# Designing a minibinder against an archaeal CpXC protein, swap by swap

A single tryptophan sits near the end of the target chain, in a helix just beyond a strand rich in leucine and isoleucine. That chain belongs to a CpXC domain-containing protein from a Candidatus Lokiarchaeota archaeon, and the sequence may be just one domain of it.

Target: MDSEEMTEDLLKKIEKIDSDIFNPIVIHCERCNKKVVIPIPIQPILESEKREVLITYVHKNNKNNDKHCLVFEVDHDFNILLPKAIDVIISTVSSTGNEKKKVEQKTSDLRYVIINCEKCCKNIHVPVPTKIIENSDIPKTPITYIHKEKNNTDPHCVILYLDKDYGDRDTRFPDVLILYLFPYWLKKKYCFT

Starting binder, 63 residues: MYYTLILVRDRKGKKLRAYLIADDSESPLPLSEEELEEIVDALEDSDEVEEAIERVVRRRRRR

This is the structural model for those sequences.
């Protein structure tokens, strides 16, 4: 009985997303310990020459404000490979002052990792919070990094696999990035009573 | 209410395609490059993202 009530809420979300553009898929997020409905864009899957399309879905656990991502692959029949929940770092260089972001973060525990970004065609510096690595129980800690160059609209997504010495051994580049944005509320129109 | 921004890049493709889905909307909203830049520039700051999305939605509803 209880699981069917949860399924009914999921069914409403599926119905809202289902269209000629998106195929709604349900994935269990281990980090949130709940099912999430993900709008998979149909054309990128069908157009891809790869057997599986690598997708990164950024979402947040509202209970503890924990932003992270699900990384998974989708085949041409929309079958999902087992998803993994991993940490995400978002760094946009939207302002004219890159130094402002670096200065604000210099007082926190950050390590900068150099990796080659295939979209930038150059090495980039990824600001990694040391707590992510220090708190990890595994030899290689996966981290999704999303960044944008300041003069374009083209955010790049990179997945790092960092050891305890901040060495990156395997870099992956997702084919699809899905960003789950924060809840939308208007102040006076927010209707707080 | 939540917004989902979907960015699609084929490694072979030259163009980034973007869609915005709102919980209270029936149809996806394909974004122009200028609209995408406005939202992506605000991505780290939830208040700025909310304002950018609201501006994009308001402009489209006036048409």
């Amino acid at each position: 009985m209880d699981s069917e009530e949860m399924t009914e809420d999921l069914l409403k979300k599926i119905e809202k997303i289902d269209s000629d553009i998106f195929n709604p898929i349900v994935i269990h997020c281990e980090r949130c310990n709940k099912k999430v409905v993900i709008p998979i864009p149909i054309q990128p899957i069908l157009e891809s020459e790869k057997r599986e399309v690598l997708i990164t879905y950024v979402h947040k656990n509202n209970k503890n404000n924990d932003k992270h991502c699900l990384v998974f692959e989708v085949d041409h029949d929309f079958n999902i490979l087992l998803p993994k929940a991993i940490d995400v770092i978002i760094s946009t260089v939207s302002s004219t002052g890159n130094e402002k972001k670096k200065v604000e973060q210099k007082t926190s525990d950050l390590r900068y990792v150099i990796i080659n970004c295939e979209k930038c065609c150059k090495n980039i510096h990824v600001p990694v919070p040391t707590k992510i690595i220090e708190n990890s129980d595994i030899p290689k800690t996966p981290i999704t990094y999303i960044h944008k160059e300041k003069n374009n609209t083209d955010p790049h997504c990179v997945i790092l696999y960092l050891d305890k010495d901040y060495g990156d051994r395997d870099t992956r580049f997702p084919d699809v990035l899905i960003l789950y944005l924060f809840p939308y509320w208007l102040k006076k129109k927010y209707c707080f009573t | 209410m939540y917004y989902t921004l979907i960015l699609v890049r084929d490694r072979k493709g030259k163009k980034l395609r973007a869609y915005l889905i709102a919980d209270d909307s029936e149809s996806p909203l394909p974004l122009s490059e200028e609209e995408l830049e406005e939202i992506v520039d605000a991505l780290e700051d939830s208040d700025e993202v909310e304002e950018a999305i609201e501006r994009v939605v308001r402009r489209r509803r006036r048409r």

The structures here were modeled and nothing was measured, so read every effect on binding as a prediction. A script swapped binder residues to make each candidate from the best design so far, called the reference. The first reference was the starting binder, which had no reliable placement on the target.

## Candidate 1

Taken together, aspartate in place of Ser25, histidine in place of Leu43 and aspartate in place of Glu54 appeared to disfavor predicted binding. The swaps fell in a loop and both helices of the binder. With no dependable pose before or after, no contact could explain the drop, and they were discarded.

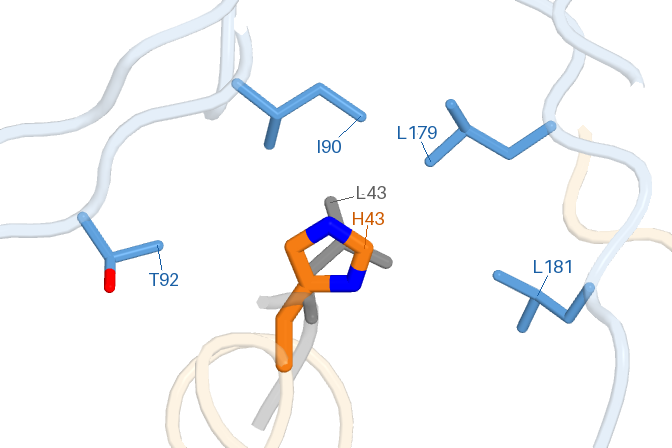
Histidine in place of Leu43 with target Ile90, Thr92, Leu179 and Leu181, showing the old side chain in gray, the new one in orange and target residues in blue. Here and below, any dashes link polar atoms that lie close in one sampled model; the text counts only contacts that most of the models share.

## Candidate 2

Tyrosine in place of Arg17, with methionine in place of Ile21, seemed to diminish predicted affinity. The binder's second strand gave up a positive charge and a β-branched residue, a type that generally suits strands. Docking remained uncertain, and the reference stayed.

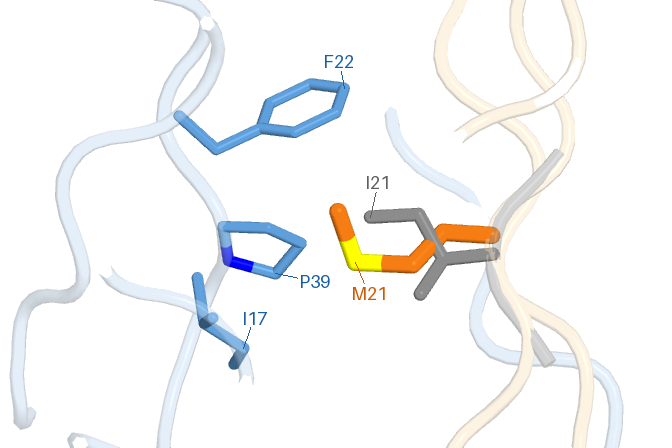
Methionine in place of binder Ile21, with target Ile17, Phe22 and Pro39.

## Candidate 3

The variant with leucine in place of Ile6, proline in place of Lys12 and alanine in place of Asp24 was predicted to bind less strongly than the reference. It reshaped a first-strand side chain and removed two loop charges. No clear binding mode emerged, and it was set aside.

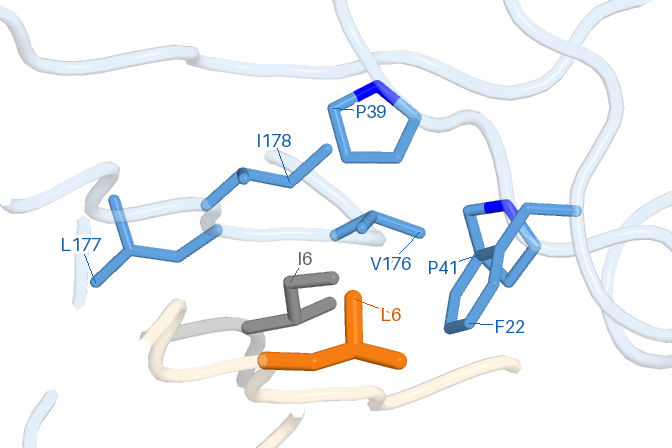
Leucine in place of Ile6, with target Phe22, Pro39, Pro41, Val176 and Ile178.

## Candidate 4

As a group, methionine in place of Tyr3, glycine in place of Asp41 and aspartate in place of Glu50 appeared to work against modeled binding. The first strand lost a ring, and each helix took a poorer helix former. That may have mattered, but the pose was too uncertain to tell. None was kept.

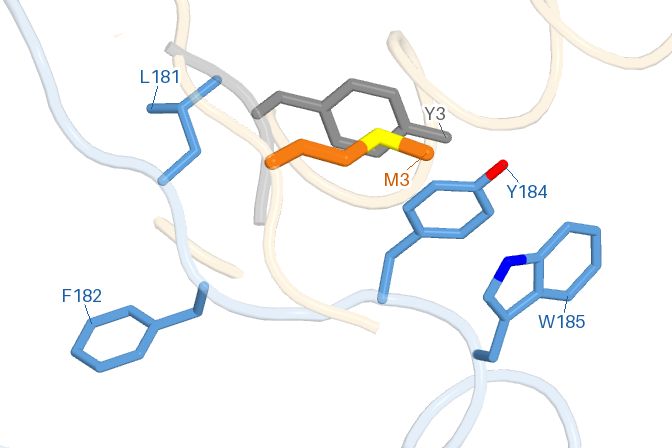
Methionine in place of Tyr3, with target Leu181, Phe182, Tyr184 and Trp185.

## Candidate 5

Asparagine in place of Asp10, with proline in place of Glu54, seemed to lower predicted affinity. The first swap neutralized a loop residue, and the second put a likely helix breaker in the binder's second helix. There was still no trustworthy interface to inspect, and both were dropped.

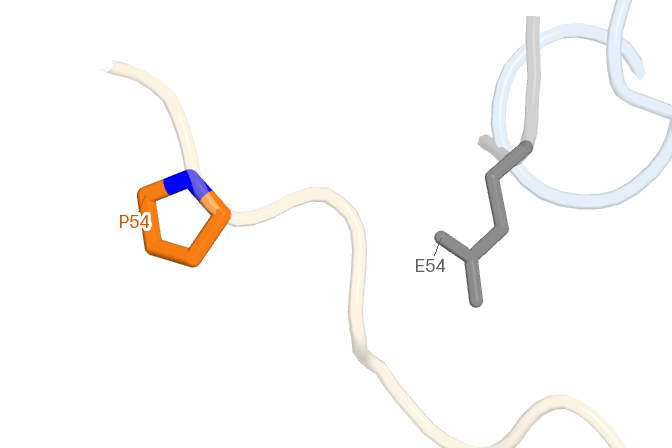
Proline in place of Glu54, with the old binder laid onto the new pose and no target residue near enough to draw.

## Candidate 6

The variant with asparagine in place of Leu36, glutamine in place of Glu50 and lysine in place of Arg58 was expected to bind more weakly than the reference. All three sat in the binder's helices, and the first traded a greasy side chain for a polar one. Its placement stayed unresolved, leaving the cause open and the reference unchanged.

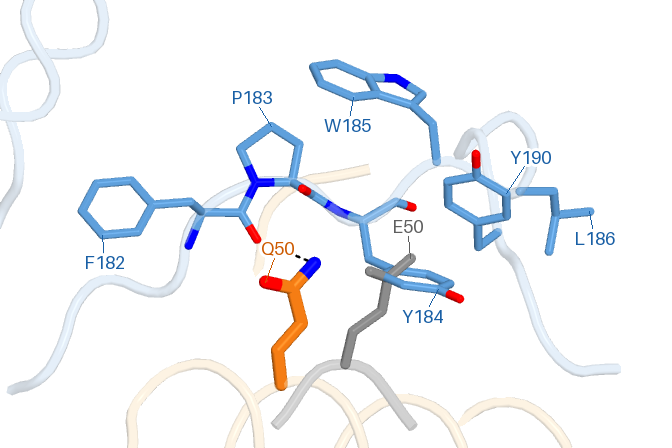
Glutamine in place of Glu50, with target Phe182, Pro183, Tyr184 and Trp185.

## Candidate 7

Taken on its own, phenylalanine in place of Val8 appeared to favor predicted binding strongly. The binder now had a defined pose, with the new ring on its first strand lying against target Pro41, Gln43, Pro44 and Val176. Aromatic rings stack well on prolines, and valine was probably too short to cover this patch. This became the reference.

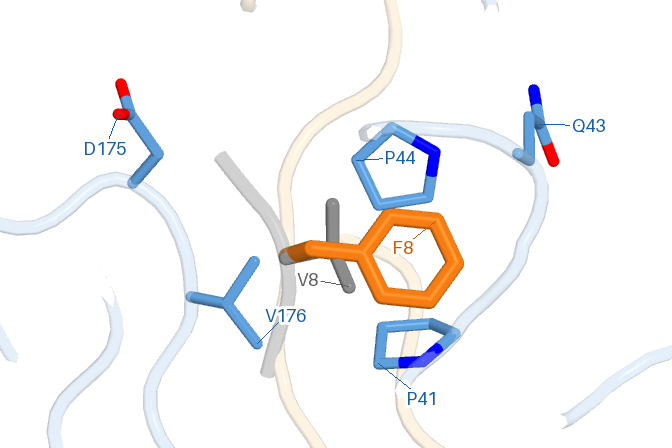
Phenylalanine in place of Val8, with target Pro41, Gln43, Pro44 and Val176.

## Candidate 8

Tryptophan in place of Tyr2, with glutamate in place of Asp47, seemed to enhance predicted affinity. Tyr2 had hydrogen-bonded to target Asn62 and rested on Tyr180, Phe182 and Pro183. Tryptophan kept target Tyr180 and reached the helix bearing Lys13 and Lys16, whose long side chains can lie across an indole ring. The binder's Ser25 backbone also gained a hydrogen bond to target Lys16.

In exchange, binder position 47 lost its salt bridge to target Lys189, and binder Asp23 its hydrogen bond to target Tyr180. Neither swap could take sole credit, and both were carried forward.

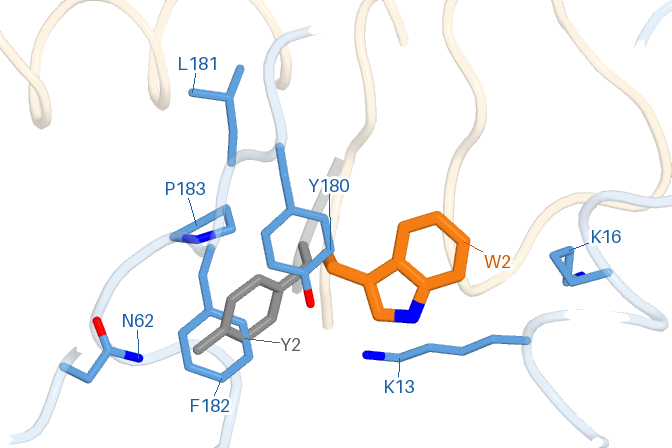
Tryptophan in place of Tyr2, with target Lys13, Lys16, Asn62, Tyr180, Phe182 and Pro183.

## Candidate 9

The variant with leucine in place of Phe8 and arginine in place of Leu43 was predicted to bind far less strongly than the reference. The defined pose vanished. Leucine lacked the flat face that had covered the target's prolines, while arginine brought charge to a spot that had grazed target Ile90, Thr92 and Leu179. Either could have been responsible, and neither was kept.

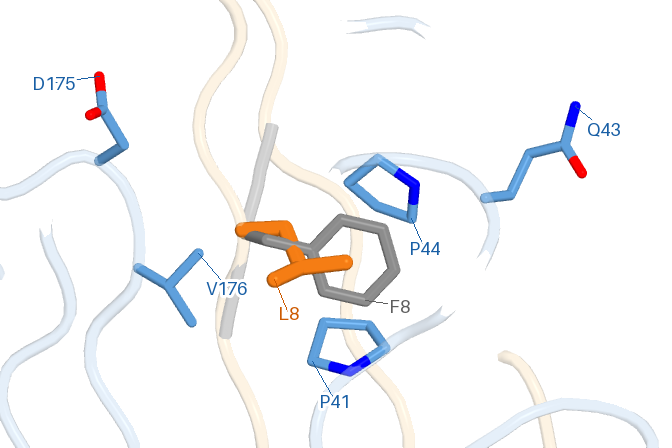
Leucine in place of Phe8, with target Pro41, Gln43, Pro44 and Val176.

## Candidate 10

Together, phenylalanine in place of Leu7 and aspartate in place of Glu54 appeared to disfavor modeled binding. Position 7 still touched target Pro155 and kept its backbone hydrogen bond with Leu177, which the ring now also leaned on. Position 54 had no lasting contact either way. Binder Leu16 lost touch with target Asp154, but the contacts gave no clear explanation. The reference stood.

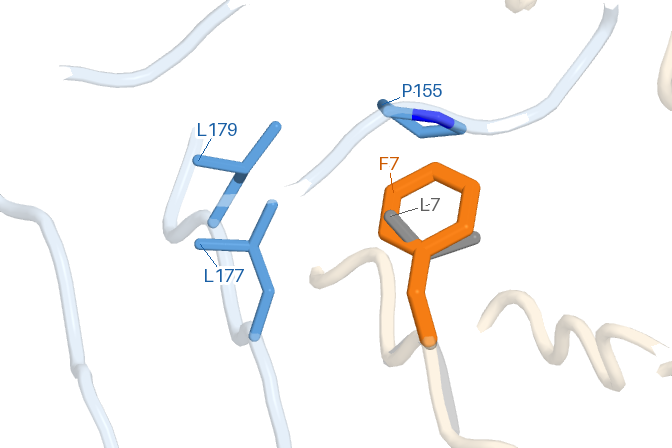
Phenylalanine in place of Leu7, with target Pro155, Leu177 and Leu179.

## Candidate 11

Aspartate in place of Pro28, with arginine in place of Leu43, seemed to cut predicted affinity sharply. The binder's loop proline had nestled against target Ile21 and Phe22, a greasy surface ill suited to a carboxylate. As in candidate 9, the pose dissolved, which cast suspicion on the shared arginine without isolating it. The pair was rejected.

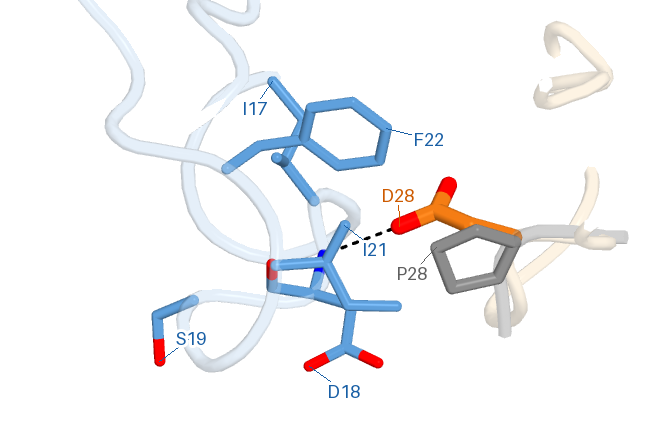
Aspartate in place of Pro28, with target Ile17, Ile21 and Phe22.

## Candidate 12

The variant with isoleucine in place of Leu43 and valine in place of Glu50 was predicted to bind more strongly than the reference. Where leucine had only brushed the target, isoleucine settled against Ile90, Pro155 and Leu179. Valine gave up glutamate's contact and backbone hydrogen bond with target Tyr184, kept Pro183 and gained Trp185. Both helices plausibly fitted their nonpolar partners better, and this became the reference.

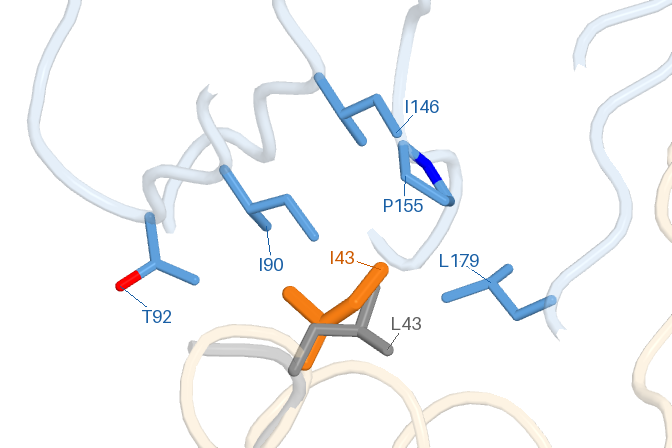
Isoleucine in place of Leu43, with target Ile90, Thr92, Pro155 and Leu179.

## Candidate 13

By itself, asparagine in place of Phe8 appeared to weaken predicted binding greatly. It still touched target Pro44 and Val176 and added a hydrogen bond to the Asp175 backbone, but it lost Pro41. Binder Trp2 also moved from target Lys13 and Lys16 to Leu181 and Phe182. A small amide was apparently no substitute for a broad ring, so phenylalanine stayed.

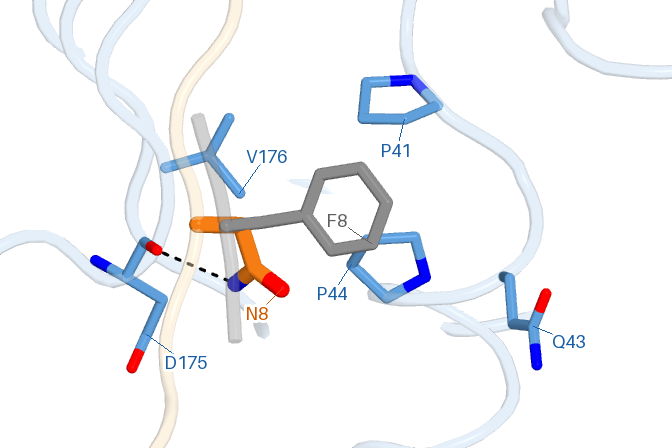
Asparagine in place of Phe8, with target Pro41, Pro44, Asp175 and Val176.

## Candidate 14

Valine in place of Ala22, with glutamate in place of Ile53, seemed to diminish computed affinity severely. The old residues had only skimmed target Lys16 and Leu181, respectively, and the new ones made no lasting contact. The pose shifted, taking binder Trp2 off target Lys13 and Lys16 and bringing binder Ile39 onto target Leu186 and Tyr190. The swaps may have disturbed the binder's own packing, and both were dropped.

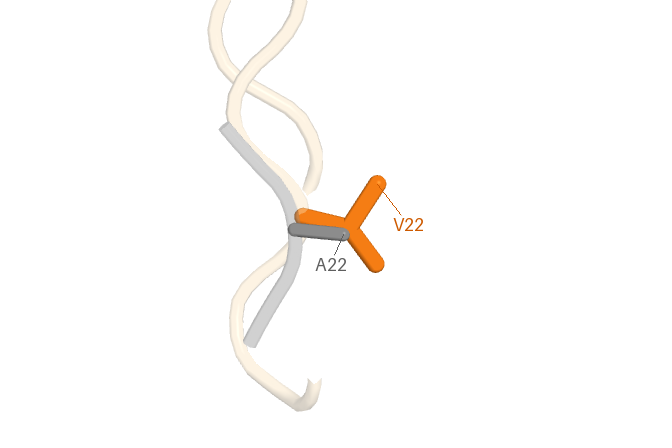
Valine in place of Ala22, with no target residue within drawing range.

## Candidate 15

The variant with glutamate in place of Leu36 was predicted to bind much less strongly than the reference. Only a faint touch on target Thr153 disappeared at this first-helix position, too little to explain the drop. Farther off, binder Trp2 again left target Lys13 and Lys16, and binder Leu16 left target Asp154. Leucine may have helped hold the binder in shape, and it was retained.

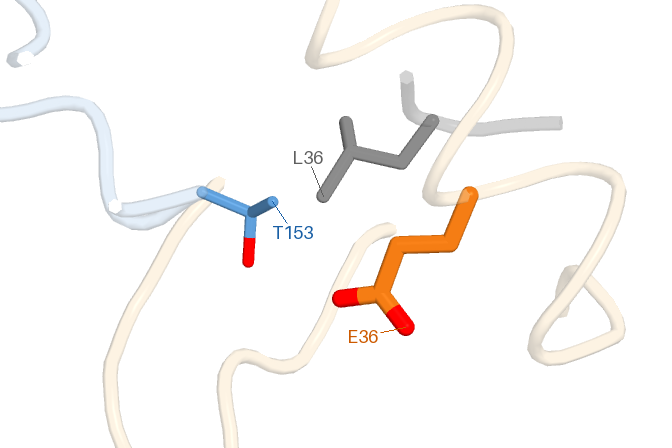
Glutamate in place of Leu36, with target Thr153.

## Candidate 16

Taken as a pair, glutamine in place of Trp2 and histidine in place of Glu37 appeared to disfavor predicted binding. Glutamine hydrogen-bonded to target Tyr180 and touched Phe182, but no longer reached Lys13 or Lys16. Position 37 stayed against target Thr153, while binder Ile43 lost target Ile90. The missing indole was a plausible but unproven cause, and the reference held.

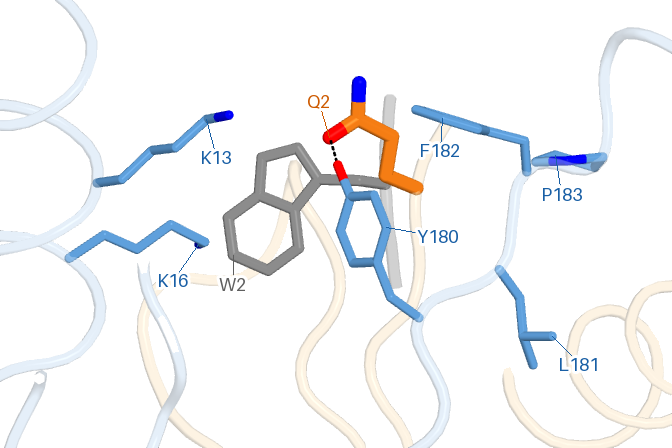
Glutamine in place of Trp2, with target Lys13, Lys16, Tyr180 and Phe182.

## Candidate 17

Glutamate in place of Ser25, tyrosine in place of Val40 and aspartate in place of Ser46 seemed to raise predicted affinity. Val40 had rested on target Lys148, Thr153 and Pro155. Tyrosine left Thr153, kept the other two and extended to target Ser91, Thr92, Ile146 and His147. It also hydrogen-bonded to the backbone of Ser91, Ile146 and His147, as befits a ring with a polar tip.

Where Ser46 had hydrogen-bonded to target Lys67, aspartate formed salt bridges with Lys60 and Lys67. Position 25 kept its backbone bond to target Lys16, and binder Leu36 settled onto target Thr153 and Pro155, although binder Ile43 lost Pro155. The gain could not be split among the swaps, and all three entered the reference.

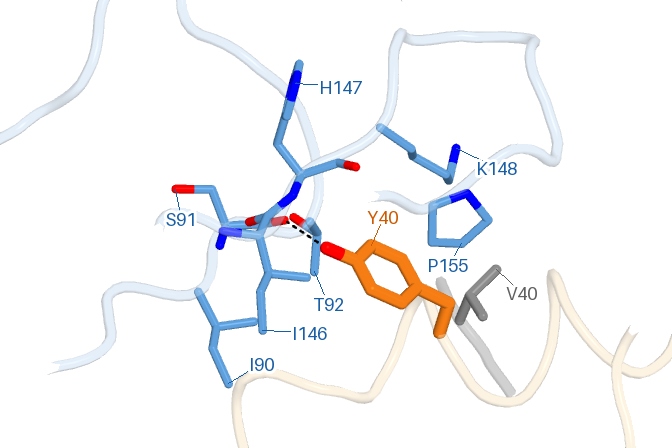
Tyrosine in place of Val40, with target Ser91, Thr92, Ile146, His147, Lys148 and Pro155.

## Candidate 18

The variant with lysine in place of Arg11 and alanine in place of Glu34 was predicted to bind about as strongly as the reference. Lysine preserved the loop's salt bridge to target Glu49 and added packing and a backbone hydrogen bond with target Glu47. Position 34 made no lasting contact in either form. Either positive residue seemed to serve, and the reference was kept.

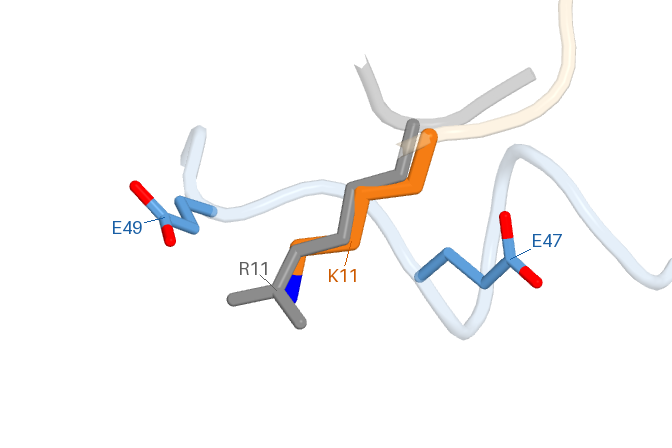
Lysine in place of Arg11, with target Glu47 and Glu49.

## What this target wants from a binder

Candidate 17 was the best design overall, with a confidently modeled interface and far better predicted binding than the start. It carried Trp2, Phe8, Glu25, Tyr40, Ile43, Asp46, Glu47 and Val50 as its swaps.

Final binder: MWYTLILFRDRKGKKLRAYLIADDEESPLPLSEEELEEIYDAIEDDEEVVEAIERVVRRRRRR

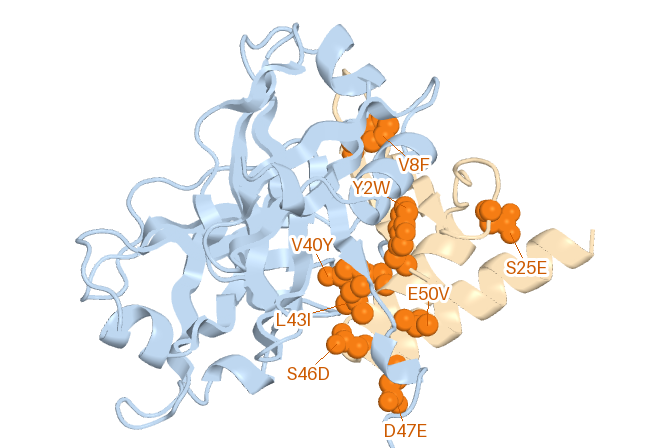
The whole final complex, with the target in pale blue, the binder in pale orange and the side chains that differ from the start as orange spheres.

The predictions favored a strand-to-strand core, with the backbones of binder Tyr3, Leu5 and Leu7 bonded to target Leu181, Leu179 and Leu177. The best-supported side chain was an aromatic ring at binder position 8, covering target Pro41, Pro44 and Val176.

The other preferences came from combined swaps and were less certain. The models favored tryptophan at binder position 2 against target Lys13, Lys16 and Tyr180, and tyrosine at 40 reaching the target backbone at Ser91, Ile146 and His147. Branched nonpolar residues suited binder position 43, by target Ile90 and Leu179, and position 50, by target Pro183 and Trp185. Charges fitted where they met their opposites: an acid at binder position 46 for target Lys60 and Lys67, and a base at 11 for target Glu49.

The predictions argued most directly against a small or polar residue at binder position 8 and glutamate at 36. More tentatively, they warned against charge at binder positions 28, 43 and 53, and against trading an aromatic anchor for a side chain that offers a hydrogen bond but less surface.